# Editing a helical minibinder against a Bacteroidaceae family 2 glycosyltransferase

The target is a glycosyltransferase family 2 protein from Bacteroidaceae, possibly a single domain of it. The binding site runs along its C-terminal helices, where hydrophobic side chains are flanked by charged ones.

Target sequence: MLQPKVSVIVPIFKVSQYIEKCAISLFEQTLDDIEYLFIDDCSPDNSVDVLQAILNKYPQRRDYTRIIRMNVNSGTSVVRALGIKEAKGEYIIHCDSDDWIDVDYFEKLYKEAIKENADIVIGDFIRESVNSTYTIETEVCNPPRLMLSEMCNRSFYCMLWNKLMRRSLLIDNAIILKPGINMWEDVLVCLQAFYFAKRIGKIEGSYYHYRVNPASYTVNSANECSYRQRKWCVMELEKFFADKEGDWSLLLNYWKMLAKLYLLLPASLNPYKWRNEFSEAAIDIDKMGAFSEKDKKKMKMAVRSPILCILYVMPDMVIFQARRIVKSIIRNDICQRFQ

Starting binder, 94 residues: HSDDELSEEHLAELLKIFAKILKKNKPKIIKKIEKIIEIVKEFRKELNSGEIESEEEAFELRDEYFVILDEARDDFKDLMTEIFDEFIKIVEAM

Here is the predicted structure of the unmutated complex.
């Protein structure tokens, strides 16, 4: 039996409303030699039943599709690690089950991977929200370790679903995924992968469609449980880089600053905690071009005096509350009328 | 001179100076907050005017008012910047 060109890992949990569109986009790919690994993380709804109904309409994909059902909800790191372990394809990619892809997405990624002999191929993505859509483009550079050094200078997105990765890159280098790190598990994989990779490719004109979930975005980033997972991710990355040649302290300090940034946002403002967590990272604030000068000023204020930082951000706090009230007015006065 | 090594007496003096500047500017700060409150009241009034016929139109009105609120936030931030600049100027003269 021939080795698949691409294995796609698709975590499933509470996606019955969305998985039909995702599955159709996956099974209608123009690339033929795809292995599909759907991993049900003990979903409580009928997501798997919806998926099975769609799969029955694509008999040509059935022999290369596995639906692996877990006995307990184990989190995205365990699910992704199982998918990587089970994958047989030359290359691996992830797809979230509430998203969808263009029909030639895997074909373009795979062709670029072969053309460039790339360990990693990156695609652009479209951010899909109720009111707007727009394309997010990623610049790449070779060797991939230069992307690590550039992360502090400009924003970089570590999502796994726009990155086709050679299977042997992940397996032969024993890329770490940690049970319980379900926030930034993609950061953990990406930084290790970019360290070992020799060649990165880029595609144009075919897109991953990322569905914006307002509840997930707001709630997950602003709570203590999410911070503990981001902190743990950075500590694992510290451990990974500890025996690597070169100075990785700026990269690590940048991710430390990102991990605690929520403590300087209106929803979760606590500059006393911000100052005390990862306090060593503050030495590099001026080297972090990816942060705006406004954000750097706020960070420096928080280092000097948390009280002054609170007073400095008071207008942002007032507007945050005003925006919450506006949203509540719509919910109370209007949305029940037009449901 | 490290901010982490400021004495308690020095910090207390700086906070006392800043509190005086805030007290001087209290009427202006309250006025900025009142402006924001009035914007939210005008939003509710317009939302319930009878001219909004769908959830989509309500969200469009919300987005218009978010722009107005952002302008009011920026105006408020200008005031706070003036207050901090006054504070910094006094501290540097010490």
């Amino acid at each position: 039996m021939l080795q698949p060109k691409v294995s796609v890992i698709v975590p499933i949990f509470k996606v019955s409303q969305y998985i039909e569109k995702c599955a159709i986009s996956l099974f209608e790919q123009t690339l033929d030699d795809i292995e599909y690994l759907f991993i049900d993380d003990c979903s409580p709804d009928n997501s798997v039943d919806v998926l099975q109904a769609i799969l029955n309409k694509y008999p040509q994909r059935r022999d290369y599709t596995r639906i692996i059902r877990m006995n307990v909800n184990s989190g995205t790191s365990v699910v992704r690690a199982l998918g990587i372990k089970e994958a047989k394809g030359e290359y691996i990619i992830h797809c979230d089950s509430d998203d969808w892809i263009d029909v030639d997405y895997f074909e373009k990624l795979y062709k670029e991977a072969i053309k460039e002999n790339a360990d990693i191929v990156i695609g652009d993505f479209i951010r899909e929200s109720v009111n707007s859509t727009y394309t997010i483009e990623t610049e790449v550079c070779n060797p991939p370790r230069l992307m690590l050094s550039e992360m502090c200078n400009r924003s970089f997105y570590c999502m796994l679903w726009n990155k086709l990765m050679r299977r042997s890159l992940l397996i032969d280098n024993a890329i770490i995924l940690k049970p319980g790190i379900n926030m930034w598990e993609d950061v953990l994989v990406c930084l290790q992968a970019f360290y070992f990779a020799k060649r990165i490719g880029k595609i144009e004109g075919s897109y991953y469609h990322y569905r914006v979930n307002p509840a997930s975005y707001t709630v997950n980033s602003a709570n203590e449980c999410s911070y503990r997972q981001r902190k743990w991710c950075v500590m694992e990355l510290e451990k990974f880089f500890a025996d690597k040649e070169g100075d990785w302290s700026l990269l690590l300090n940048y991710w430390k600053m990102l991990a605690k940034l929520y403590l300087l946002l209106p929803a979760s403002l606590n500059p006393y905690k911000w100052r005390n967590e990862f306090s060593e990272a503050a030495i590099d604030i001026d080297k972090m071009g990816a942060f705006s000068e406004k954000d750097k000023k706020k960070m420096k204020m928080a280092v000097r005096s948390p009280i002054l930082c609170i007073l400095y951000v008071m207008p942002d706090m007032v507007i945050f509350q005003a925006r919450r009230i506006v949203k509540s007015i719509i919910r109370n006065d209007i949305c029940q009328r037009f449901q | 001179h490290s901010d982490d090594e400021l004495s308690e007496e020095h910090l207390a003096e700086l906070l006392k100076i800043f509190a005086k500047i805030l007290k001087k500017n209290k009427p202006k700060i309250i006025k900025k907050i009142e402006k924001i409150i009035e914007i939210v009241k005008e939003f509710r009034k317009e939302l319930n005017s009878g001219e909004i016929e769908s959830e989509e139109e309500a969200f469009e009105l919300r987005d218009e008012y978010f722009v107005i609120l952002d302008e009011a936030r920026d105006d408020f931030k200008d005031l706070m910047t003036e207050i901090f600049d006054e504070f910094i100027k006094i501290v540097e003269a010490m």

All structures and outcomes described here come from computational prediction, not from laboratory measurement.

The binder meets the site with two helices. In the first, Ile36, Val40, Phe43 and Leu47 follow the target from Val318 to Ile334. In the second, Phe66 and Leu69 cover the middle of that stretch, while Phe76, Met80 and Phe84 extend the interface toward target Leu308. Each trial is compared with the working design, the best one so far, and its edits are kept only if it ranks better.

## Trial 1: Leu15→Phe/Lys77→Asn

Leu15→Phe/Lys77→Asn ranks better than the start and becomes the working design. Lys77, in the binder's second helix, forms a salt bridge with target Asp316 but also lies near the like-charged Lys294. Asn77 gives up both interactions and still touches target Pro315, so relief of repulsion may outweigh the lost bridge. Binder position 15 has no consistent target contact before or after, although its contribution cannot be separated.

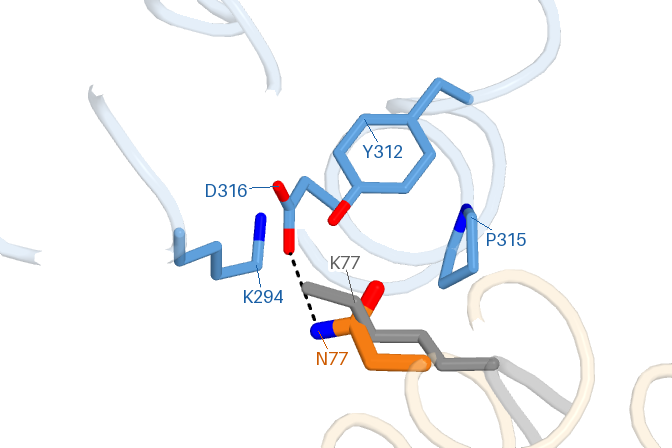
Lys77→Asn, with the old side chain in gray, the new one in orange, and target Lys294, Tyr312, Pro315 and Asp316 in blue. Each close-up shows one of several predicted models, with close polar atoms joined by dashes; the description keeps to bonds found in a majority of the models.

## Trial 2: Leu47→Lys/Asp70→Glu

With Leu47→Lys/Asp70→Glu, the design ranks far worse. In the working design, Leu47 rests against target Ile329, Ile330 and Ile334, and Asp70 pairs with target Arg323. The variant cannot be placed reliably, so its contacts are unknown. Putting a charge among isoleucines is a likely cost, though the longer glutamate could also disturb the salt bridge.

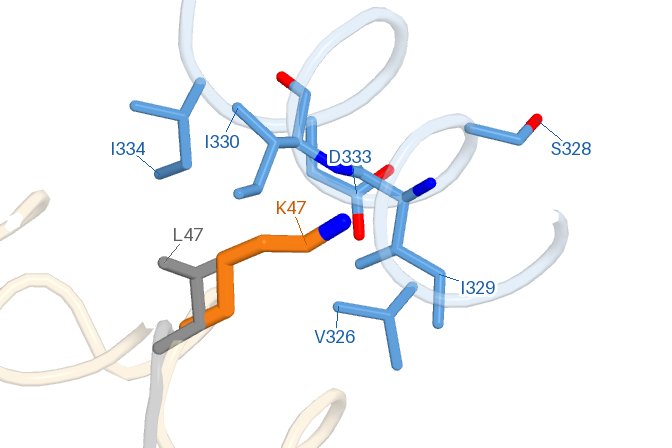
Leu47→Lys, overlaid on the earlier design's pose, with target Val326, Ser328, Ile329, Ile330, Asp333 and Ile334.

## Trial 3: Ile52→Val/Glu53→Lys

Ile52→Val/Glu53→Lys leaves the ranking about the same and is not kept. Both positions lie in the loop between the binder's helices. Ile52 makes a backbone hydrogen bond with target Arg337, whereas Val52 only grazes Phe338. Position 53 brushes target Phe338 with either charge, suggesting that this edge of the interface tolerates some variation.

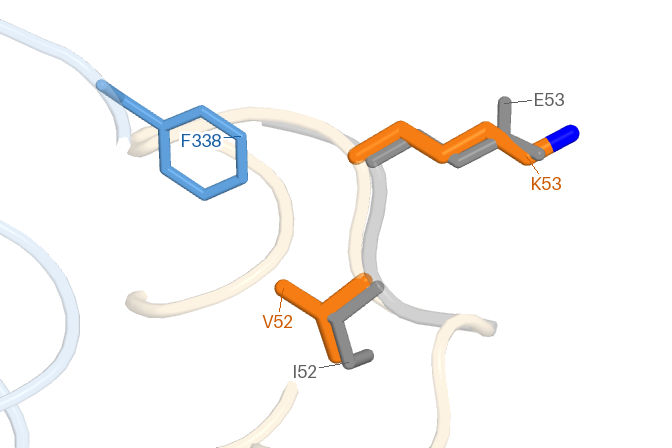
Ile52→Val/Glu53→Lys beside target Phe338.

## Trial 4: Asn48→Thr/Phe66→Trp

Asn48→Thr/Phe66→Trp ranks about level with the working design, which stays in place. Thr48 loses the asparagine's hydrogen bond to target Asp333. Trp66 lies against target Arg323, Val326 and Lys327 just as the phenylalanine does, so the larger ring appears to fit without finding new partners.

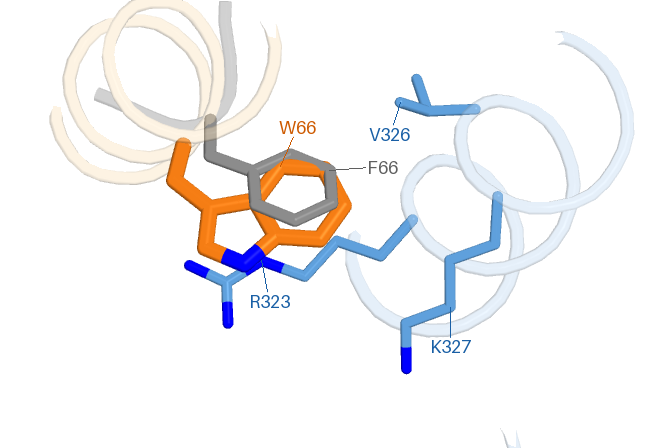
Phe66→Trp with target Arg323, Val326 and Lys327.

## Trial 5: Arg62→Gln/Arg73→Tyr/Phe76→Tyr

The second-helix combination Arg62→Gln/Arg73→Tyr/Phe76→Tyr ranks worse. Gln62 keeps target Ile330 but trades Val326 for Arg331 and Ile334. Tyr73 leaves target Pro315 and Asp316 to lie on Ile319 and Arg323, and Tyr76 exchanges target Met314 for Ile319. The binder shifts, and its Ile36 parts from target Val318 and Ile319. That loss of hydrophobic cover may matter, but it cannot be traced to one edit.

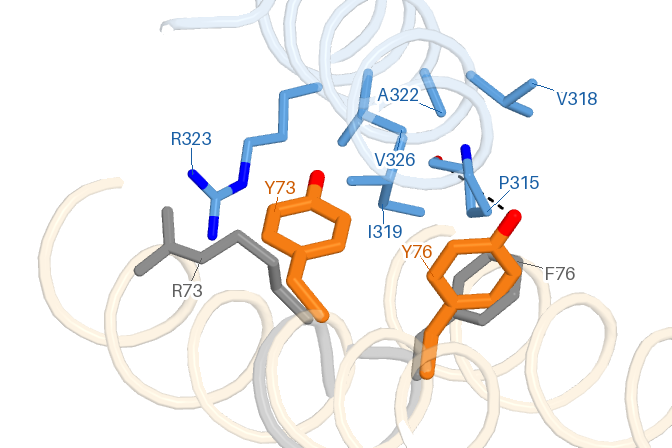
Arg73→Tyr/Phe76→Tyr, with the old binder overlaid on the new pose, beside target Pro315, Val318, Ile319, Ala322, Arg323 and Val326.

## Trial 6: Glu55→Trp/Leu69→Tyr/Phe76→Ser

Glu55→Trp/Leu69→Tyr/Phe76→Ser ranks far worse. Binder Leu69 fits against target Ile319 and Ala322, whereas Tyr69 meets Arg323 and Val326 in a shifted pose. Ser76 loses the phenylalanine's hold on target Met314 and Pro315, while Trp55 gains fuller contact with target Phe338. Added bulk at the center and the loss of a ring nearby plausibly outweigh that peripheral gain.

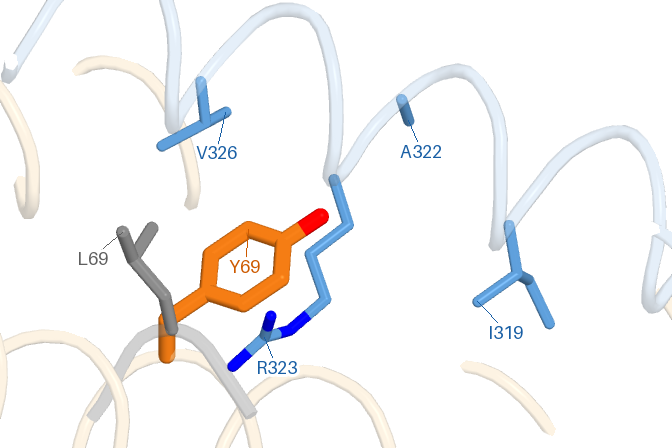
Leu69→Tyr, with the old binder overlaid on the new pose, beside target Ile319, Ala322, Arg323 and Val326.

## Trial 7: Phe18→Leu/Arg73→Leu

The ranking is essentially unchanged by Phe18→Leu/Arg73→Leu, and neither edit carries forward. Leu18, in the first helix, loses the ring's contacts with target Leu308 and Leu311. Leu73 leaves target Pro315 and Asp316 and sits against Ile319 and Arg323. As the pose moves, binder Leu6 reaches target Ile307 and binder Phe15 reaches Leu311, which may compensate.

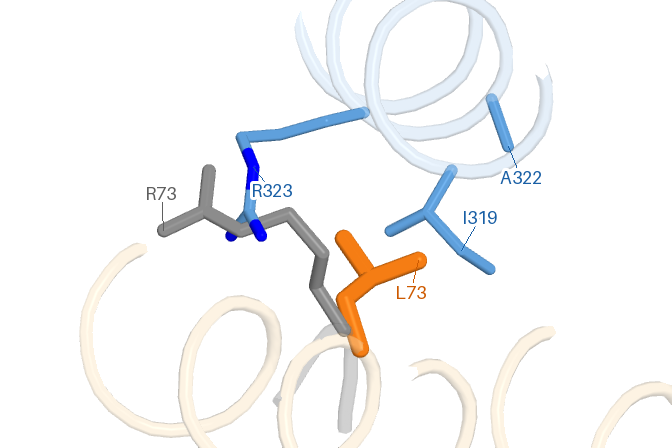
Arg73→Leu, with the old binder overlaid on the new pose, beside target Ile319, Ala322 and Arg323.

## Trial 8: Phe18→Met/Ile52→Tyr/Leu69→Phe

The variant carrying Phe18→Met/Ile52→Tyr/Leu69→Phe ranks far worse. The original residues touch target Leu308 and Leu311, Arg337, and Ile319 and Ala322, respectively. No dependable pose emerges, so new contacts cannot explain the result. As in trial 6, an aromatic ring at binder position 69 accompanies a large drop, hinting at limited room there.

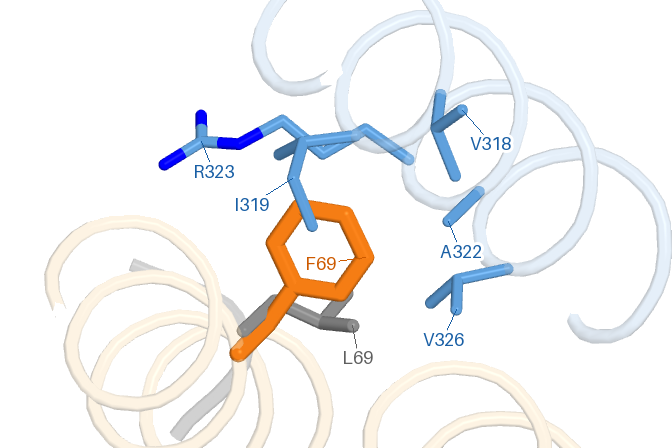
Leu69→Phe, overlaid on the earlier design's pose, with target Val318, Ile319, Ala322, Arg323 and Val326.

## Trial 9: Phe43→Arg/Glu55→Phe/Ile88→Gln

Phe43→Arg/Glu55→Phe/Ile88→Gln also ranks far worse, and its placement on the target is uncertain. In the working design, Glu55 and Ile88 only skim the target, whereas Phe43 nestles among target Val326, Ile329 and Ile330. Burying arginine where nothing balances its charge is the most plausible cause, though that edit is not tested alone.

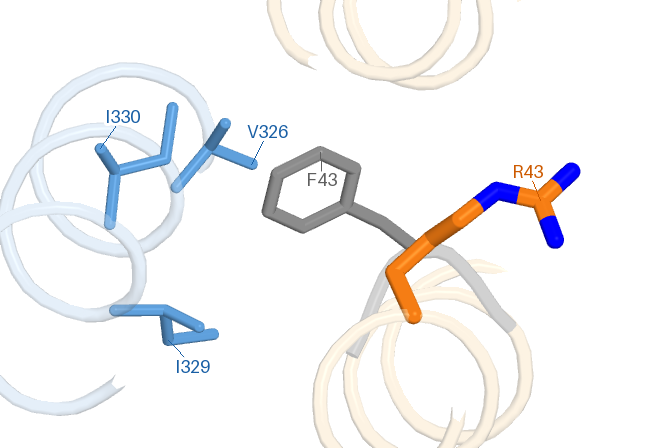
Phe43→Arg, overlaid on the earlier design's pose, with target Val326, Ile329 and Ile330.

## Trial 10: Leu6→Asp/Thr81→Glu

With Leu6→Asp/Thr81→Glu, the binder ranks better, and both edits join the working design. Thr81, in the second helix, scarcely reaches target Lys297 and Tyr312. The longer, negatively charged Glu81 forms a salt bridge with the lysine and lies against the tyrosine, with which it also hydrogen bonds. These contacts probably explain the gain, since binder loop position 6 has no lasting target contact in either form.

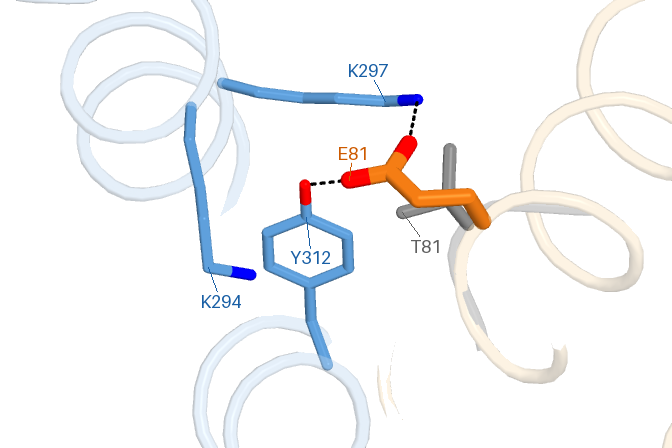
Thr81→Glu with target Lys294, Lys297 and Tyr312.

## Trial 11: Phe18→Tyr/Glu53→Lys/Phe66→Asp

Phe18→Tyr/Glu53→Lys/Phe66→Asp ranks worse than the updated working design. Tyr18 keeps target Leu311 but loses Leu308, and Lys53 stays at the margin. Asp66 forfeits the ring's contacts with target Arg323, Val326 and Lys327, and the pose shifts. Despite their positive charges, that arginine and lysine seem better served at this position by a broad surface against their aliphatic stems than by a short acid.

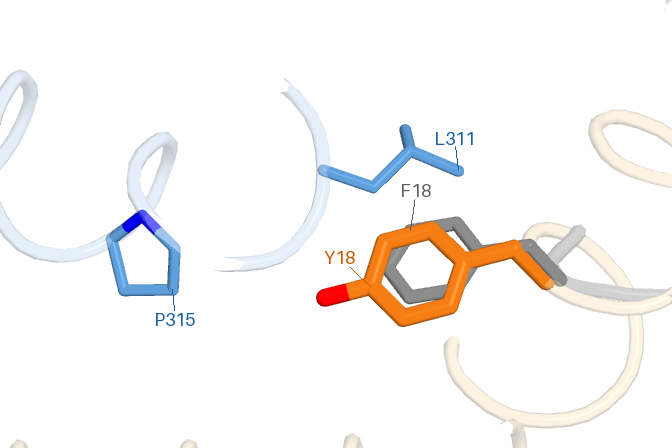
Phe18→Tyr, with the old binder overlaid on the new pose, beside target Leu311 and Pro315.

## Trial 12: Asn48→Ser/Glu55→Phe/Phe66→Leu

After Asn48→Ser/Glu55→Phe/Phe66→Leu, the design ranks far worse. Ser48 loses hydrogen bonds to target Asp333 and Arg337, while Phe55 adds target Ile334 to its contact with Phe338. Leu66 retains target Arg323 and Val326, gaining a backbone hydrogen bond with the former, but misses Lys327. Binder Phe43 also parts from target Ile330. The losses may add up, but these mixed changes do not clearly explain so large a drop.

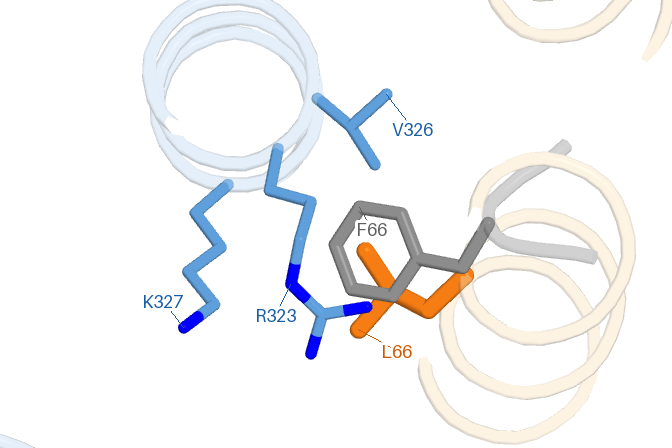
Phe66→Leu with target Arg323, Val326 and Lys327.

## Trial 13: Glu60→Ala/Phe84→Trp/Glu92→Asp

Glu60→Ala/Phe84→Trp/Glu92→Asp, all in the second helix, ranks better and is carried forward. Trp84 meets the same target residues as the phenylalanine (Met301, Leu308, Leu311 and Tyr312) and may cover that patch more fully. Neither original glutamate holds a target contact, but Asp92 forms a salt bridge with target Arg304, and Ala60 lightly touches target Val130 and Asn131. Any of the three could contribute.

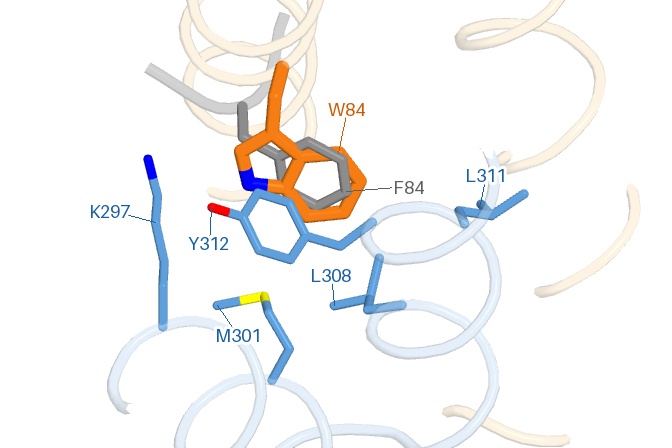
Phe84→Trp with target Lys297, Met301, Leu308, Leu311 and Tyr312.

## Trial 14: Phe18→Lys/Asn48→Thr/Arg62→Glu

The combination Phe18→Lys/Asn48→Thr/Arg62→Glu ranks worse. In the working design, Arg62 hydrogen bonds to the backbone of target Pro214 and lies along Tyr217 and Ile330, and Glu62 exchanges all this for a salt bridge with target Arg331. Lys18 keeps only a glancing contact with target Leu311, and Thr48 drops the hydrogen bond to target Asp333. The new charge pair apparently does not repay the combined losses.

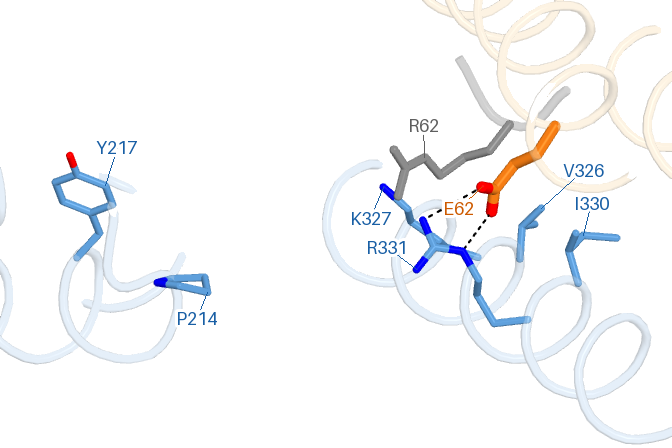
Arg62→Glu with target Pro214, Tyr217, Val326, Lys327, Ile330 and Arg331.

## The resulting design

The best design is that of trial 13, which carries Leu6→Asp/Leu15→Phe/Glu60→Ala/Lys77→Asn/Thr81→Glu/Phe84→Trp/Glu92→Asp. It ranks far better than the start, and its interface is predicted with confidence.

Final sequence: HSDDEDSEEHLAELFKIFAKILKKNKPKIIKKIEKIIEIVKEFRKELNSGEIESEEEAFALRDEYFVILDEARDDFNDLMEEIWDEFIKIVDAM

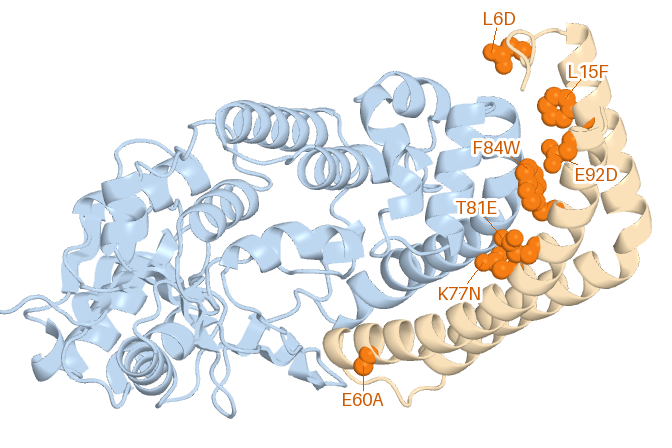
The final complex, with the target in pale blue, the binder in pale orange, and side chains that differ from the start as orange spheres.

## What the predictions favor against this target

The predictions favor a long hydrophobic face bordered by complementary polar residues, although every preference is inferred from combined edits. Binder Phe43 and Leu47 supply nonpolar cover for target Ile329 and Ile330. Leucine suits binder position 69, and aromatic rings suit positions 66, 76 and 84, with tryptophan at 84 in the best design.

Along the border, the predictions favor acids at binder positions 81 and 92, facing target Lys297 and Arg304, and neutral asparagine at 77. The best design also retains Asn48 against target Asp333, Arg62 against Pro214, and Asp70 against Arg323.

The binder changes to avoid are those seen only in designs that rank worse, notably positive charges at 43 or 47, aromatic rings at 55 or 69, small polar residues at 66 or 76, and replacement of Arg62.